The target is the HTH crp-type domain of the cyclic AMP receptor protein from Thermus thermophilus.

Target sequence: EEARNRVAYALLKLLRQGLGPLFQIRHHELAALAGTSRETVSRVLHALAEEGVVRLGPGTVEVREAA

Starting nanobody, numbered sequentially along the chain: QVQLVESGGGLVQAGGSLRLSCAASGLNLDNYAVAWFRRAPGKEREFVAAIHVDRDPTYYADSVKGRFTISRDHAKNTVSLQMNSLRPEDTAVYYCAALLSTNTAALFRAGSYHYWGQGTRVTVSA

This is the structural model for those sequences.
Amino acid sequence: EEARNRVAYALLKLLRQGLGPLFQIRHHELAALAGTSRETVSRVLHALAEEGVVRLGPGTVEVREAA
Amino acid sequence: QVQLVESGGGLVQAGGSLRLSCAASGLNLDNYAVAWFRRAPGKEREFVAAIHVDRDPTYYADSVKGRFTISRDHAKNTVSLQMNSLRPEDTAVYYCAALLSTNTAALFRAGSYHYWGQGTRVTVSA
């Protein structure tokens, strides 16, 4: 899915910069980085959270590292 | 829906070769580290090989170095494991897995991976 790929790539770029795995970033800020809308980012992040890829909190997105 | 599907397993005599493939739908493997793990009967999953993001660096378990080659096909959205000089101890179910990370240490832990295929069986007869 194009939207999932844009969000995953944006998260990967942030990880490459050493900023994660816990990001203090609003959904609209991530949307700007991913080149898509806040609504699309929110939908994709929710799906990624359900799949265990990220954890979402107030003003935060964390790329999960299990164990 | 995200799926990883392994193929290419089978029965082969020792010294033979097989090529495993991991195809993804619902995600672009270019954004993920991809690894192969294997589970022999009665054993825990063990790391076999990984291909990371950022120019596709590769990593191998000592037991397979020089015999197995992991590679990525960006156009087909697949990752492959070429297995040469197969030995009976390579007999296992082989799983592919995908991880969103830049952390190299995470590649080696099965618990790090977000998505898993269902596995393909490889049997190497003496």
């Amino acid at each position: 899915e194009e939207a999932r790929n844009r969000v995953a790539y944006a998260l990967l770029k942030l990880l490459r910069q050493g900023l994660g795995p816990l990001f203090q970033i609003r959904h609209h800020e991530l949307a700007a980085l991913a080149g898509t809308s806040r609504e699309t980012v929110s939908r994709v992040l929710h799906a990624l959270a359900e799949e265990g890829v990220v954890r979402l909190g107030p003003g935060t997105v964390e790329v999960r590292e299990a164990a | 829906q995200v799926q990883l599907v392994e193929s290419g397993g089978g029965l082969v005599q020792a010294g033979g070769s097989l090529r495993l493939s991991c195809a993804a739908s619902g995600l672009n493997l270019d954004n993920y580290a991809v690894a192969w793990f294997r589970r022999a009967p009665g054993k825990e999953r063990e790391f076999v090989a990984a291909i990371h993001v950022d120019r596709d660096p590769t990593y191998y378990a000592d037991s397979v170095k020089g015999r197995f080659t992991i590679s990525r096909d960006h156009a087909k959205n697949t990752v492959s494991l070429q297995m040469n000089s197969l030995r009976p101890e390579d007999t296992a179910v082989y799983y592919c897995a995908a991880l969103l990370s830049t952390n190299t240490a995470a590649l080696f832990r099965a618990g790090s991976y977000h998505y898993w295929g269902q596995g393909t069986r490889v049997t190497v007869s003496a």

All structures and binding effects described here are computed, not measured.

## Variant 1

N31F+Y32F+T102V alters the binder's CDR1 and CDR3. Originally, N31 rests against target Y9, Y32 grazes target A8, and T102 meets target L15 and R16. Set against the starting design, this variant is a stronger predicted binder and becomes the working design.

F31 spans target N5, Y9 and L12, F32 settles onto A8, and V102 keeps the threonine's partners. Binder G111 gains a backbone hydrogen bond with target A67, while binder D54 stops packing against R16. Burying more nonpolar surface probably helps, though no single swap can be credited.

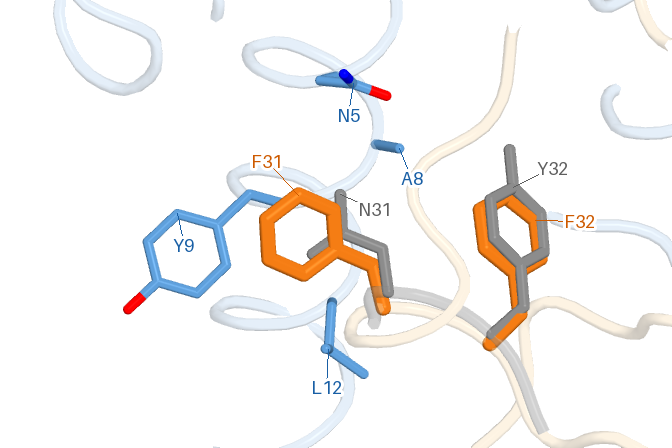
Binder N31F+Y32F beside target N5, A8, Y9 and L12, with old side chains gray, new ones orange and target residues blue. The close-ups each come from a single predicted structure, whose polar contacts are dashed; a bond that most other predictions lack is treated as absent in the text.

## Variant 2

S112A removes a CDR3 hydroxyl that hydrogen-bonds to the backbone of target E65. The prediction is a probable regression, so the working design stands. A112 touches E65 and bonds to it through its own backbone, but binder N103 loses its hydrogen bond to E65, and F31 leaves target L12. Any cost may reflect these small rearrangements.

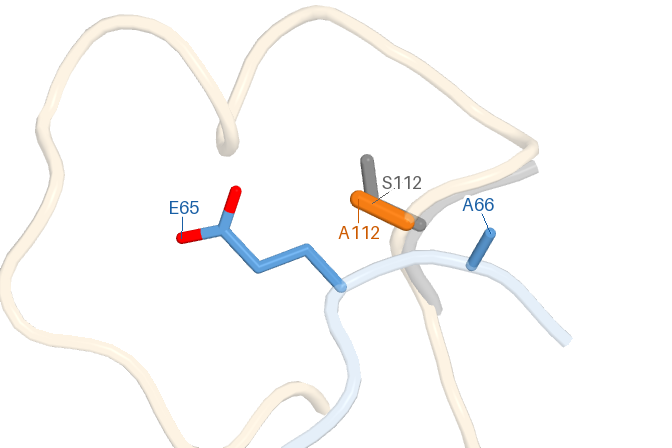
Binder S112A beside target E65 and A66.

## Variant 3

A106R replaces a CDR3 alanine that only brushes target E65. The swap neither helps nor hurts predicted binding and is not kept. R106 lies against E65 and hydrogen-bonds to the backbone of target R64 and E65. Binder N103 and G111 lose their hydrogen bonds to the target, which may cancel the gain.

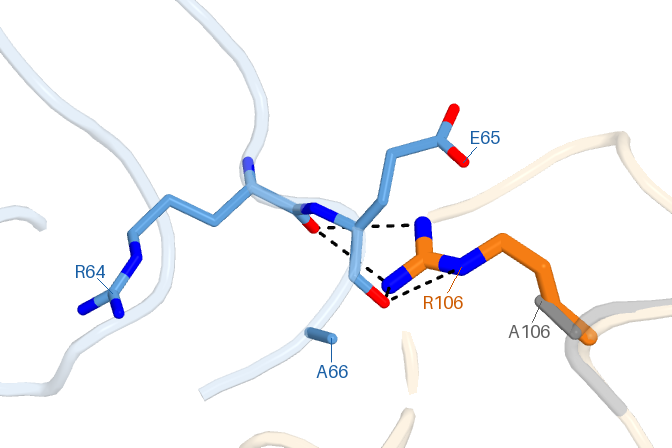
Binder A106R beside target R64, E65 and A66.

## Variant 4

L27H+H114S changes CDR1 L27, in faint contact with target R4 and N5, and CDR3 H114, which rests on target V53. This variant is a far weaker predicted binder than the working design and is dropped. It cannot be placed reliably on the target, so contacts cannot show which swap is responsible.

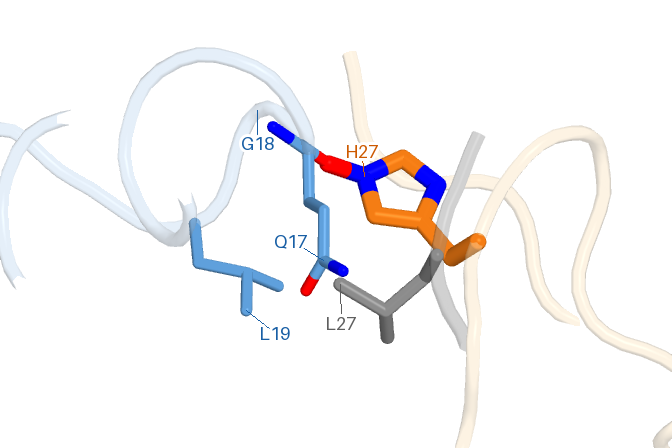
Binder L27H near target Q17, G18 and L19, with the old binder overlaid on the new pose.

## Variant 5

S112K puts a long, positive side chain in place of the serine bonded to the target E65 backbone. The result is a predicted regression, and serine stays. K112 forms a salt bridge with E65, but binder F31, L100 and N103 lose contacts with target L12, V63 and E65, respectively. An exposed charge pair may not repay the disturbed packing.

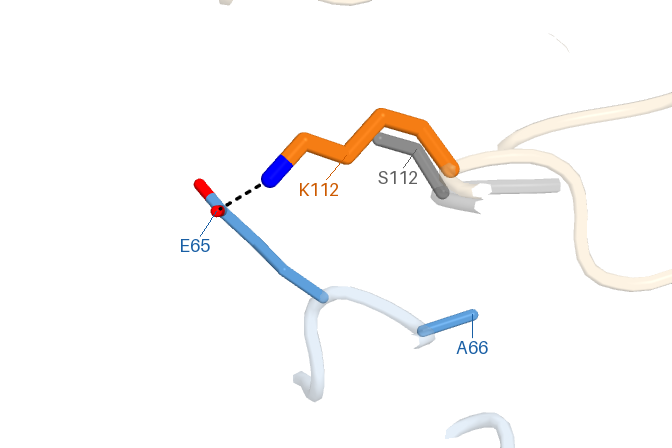
Binder S112K beside target E65 and A66.

## Variant 6

V53P replaces the binder's CDR2 valine, which sits against target L12. The swap greatly hurts predicted binding and is discarded. P53 makes a backbone hydrogen bond to target R16, but the L12 contact and the salt bridge from binder D54 to R16 disappear. Proline's constrained backbone may reshape the loop.

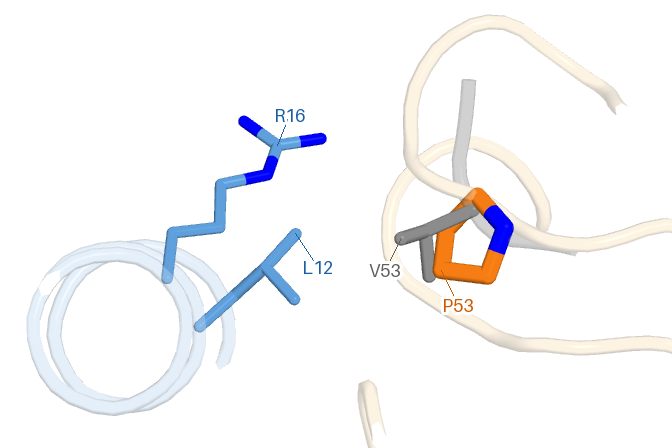
Binder V53P beside target L12 and R16.

## Variant 7

A106L enlarges the CDR3 alanine that skims target E65. Compared with the working design, this variant is a stronger predicted binder and is carried forward. L106 packs against E65, although binder N103 loses its bond there. Leucine plausibly covers the glutamate's aliphatic stem while, unlike arginine, preserving the bond between binder G111 and target A67.

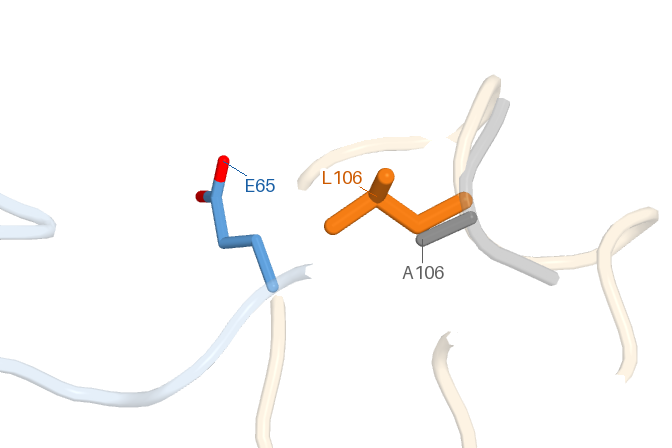
Binder A106L beside target E65.

## Variant 8

P57A+F108Y changes a CDR2 and a CDR3 residue, neither in steady contact with the target. The prediction is an improvement, and both swaps join the working design. Neither new residue makes a lasting contact either, so the interface does not explain the gain. An effect on loop conformation is possible.

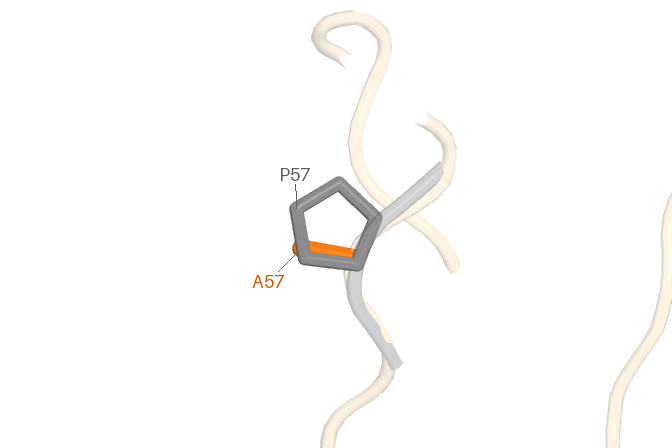
Binder P57A, with no target residue near enough to draw.

## Variant 9

F31N+V102T+L106A restores three starting residues. Beforehand, binder F31 covers target N5, Y9 and L12, V102 meets L15, and L106 meets E65. The combination greatly hurts predicted binding and is not kept.

N31 touches Y9 and bonds to the N5 backbone, T102 meets L15 and R16, and A106 scarcely reaches E65. New hydrogen bonds, including ones to target R4 and R16, apparently cannot replace the lost nonpolar packing.

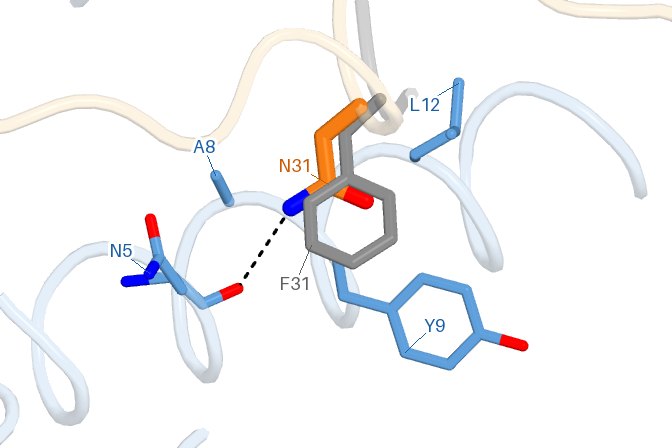
Binder F31N beside target N5, A8, Y9 and L12.

## Variant 10

F31D+V53P+G111D alters all three CDRs. Binder F31 and V53 share target L12, F31 also covers N5 and Y9, and G111 bonds to the A67 backbone. This variant is a far weaker predicted binder than the working design and is dropped. No reliable pose emerges. The proline was already costly alone, and placing carboxylates at close contacts may add a penalty.

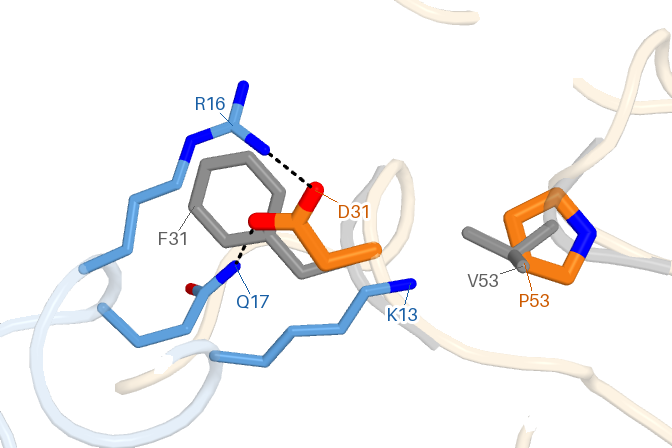
Binder F31D+V53P near target K13, R16 and Q17, with the old binder overlaid on the new pose.

## Variant 11

F31N+D54E+R109F removes the ring on target N5, Y9 and L12, lengthens the CDR2 aspartate paired with target R16, and replaces a CDR3 arginine that grazes target A66. The prediction is a large regression, leaving the working design unchanged. The modelled placement is too uncertain to assign new contacts or a cause.

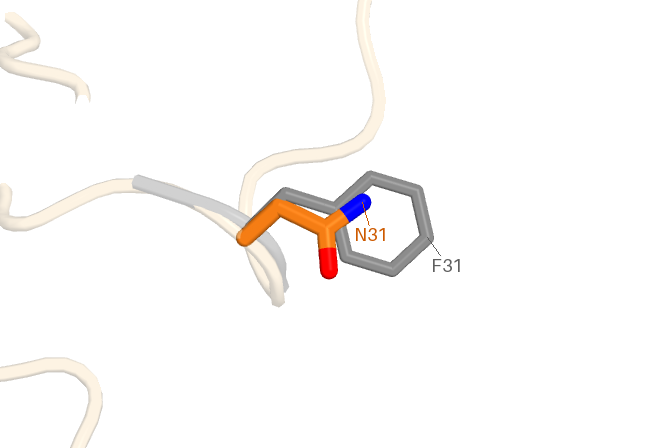
Binder F31N, with the old binder overlaid on the new pose and no target residue near enough to draw.

## Variant 12

F31N+Y108F reverts binder F31, on target N5, Y9 and L12, and Y108, which has no steady partner. The pair hurts predicted binding and is set aside. N31 retains only Y9, F108 stays off the interface, and G111 loses its bond to target A67. The smaller footprint at position 31 is a likely cause, though Y108F may contribute.

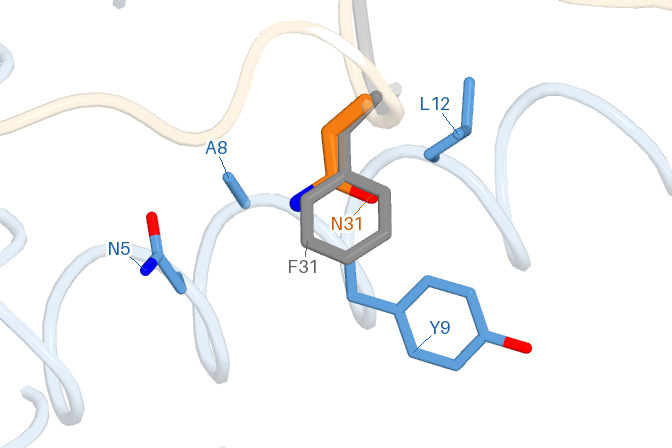
Binder F31N beside target N5, A8, Y9 and L12.

## Variant 13

S112A again removes the hydroxyl bonded to the target E65 backbone, now in a binder carrying A57, L106 and Y108. The variant is predicted to bind about as well as the working design and is not adopted. A112 only brushes target E65 and A66. Binder V53 gains a backbone bond to target R16, while L100 leaves target L12. The serine's hydrogen bond seems dispensable in this background.

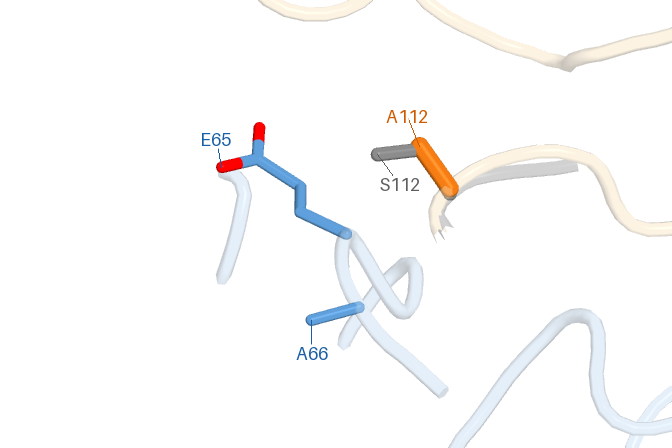
Binder S112A beside target E65 and A66.

## Variant 14

F31N+R55G+V102T replaces binder F31, on target N5, Y9 and L12, CDR2 R55, which lacks a steady contact, and V102, on target L15. The result is a predicted regression, and the swaps are not kept. N31 reaches only Y9, G55 has no lasting partner, T102 meets L15 and R16, and binder L100 loses L12. Thinner packing around target L12 may explain the decline.

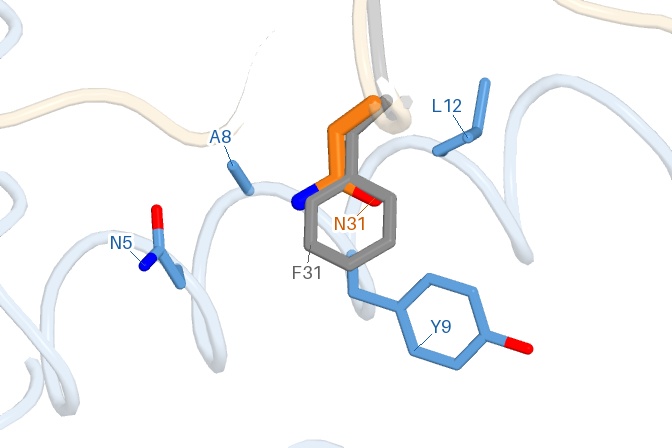
Binder F31N beside target N5, A8, Y9 and L12.

## Final design

The best design is variant 8, which carries N31F+Y32F+P57A+T102V+A106L+F108Y. It is predicted to bind far better than the starting nanobody, with a confidently modelled interface.

Final sequence: QVQLVESGGGLVQAGGSLRLSCAASGLNLDFFAVAWFRRAPGKEREFVAAIHVDRDATYYADSVKGRFTISRDHAKNTVSLQMNSLRPEDTAVYYCAALLSVNTALLYRAGSYHYWGQGTRVTVSA

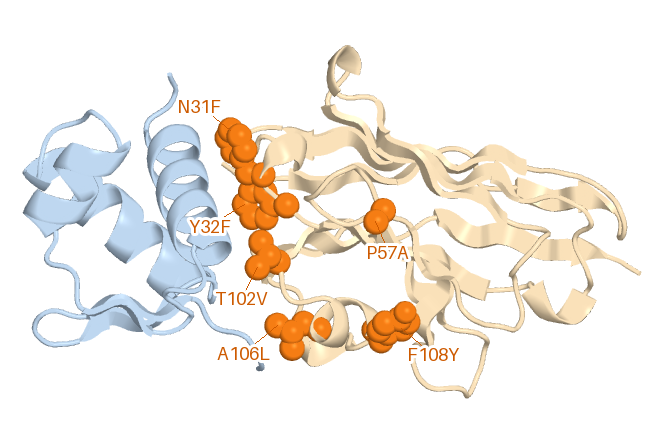
The final complex, with the target pale blue, the binder pale orange and side chains that differ from the start as orange spheres.

## What the target wants

The predictions favor nonpolar cover for the target's helical face from N5 to L15: aromatic rings at binder positions 31 and 32, and aliphatic side chains at 53, 100 and 102. They also favor leucine at binder 106 against target E65, and A57 with Y108 outside the contact surface. Among the retained swaps, only A106L is tested alone.

In the model, binder L100, H114 and Y115 surround target V53. Polar links join binder N28 to target N5, D54 to R16, G111 to A67 and Y115 to E51, though their individual worth is untested.

The predictions disfavor proline at binder 53, lysine at 112, L27H+H114S, and every tested combination that makes position 31 small and polar. Positive side chains beside target E65 bring no predicted gain, and extra hydrogen bonds or salt bridges appear a poor trade for nonpolar packing.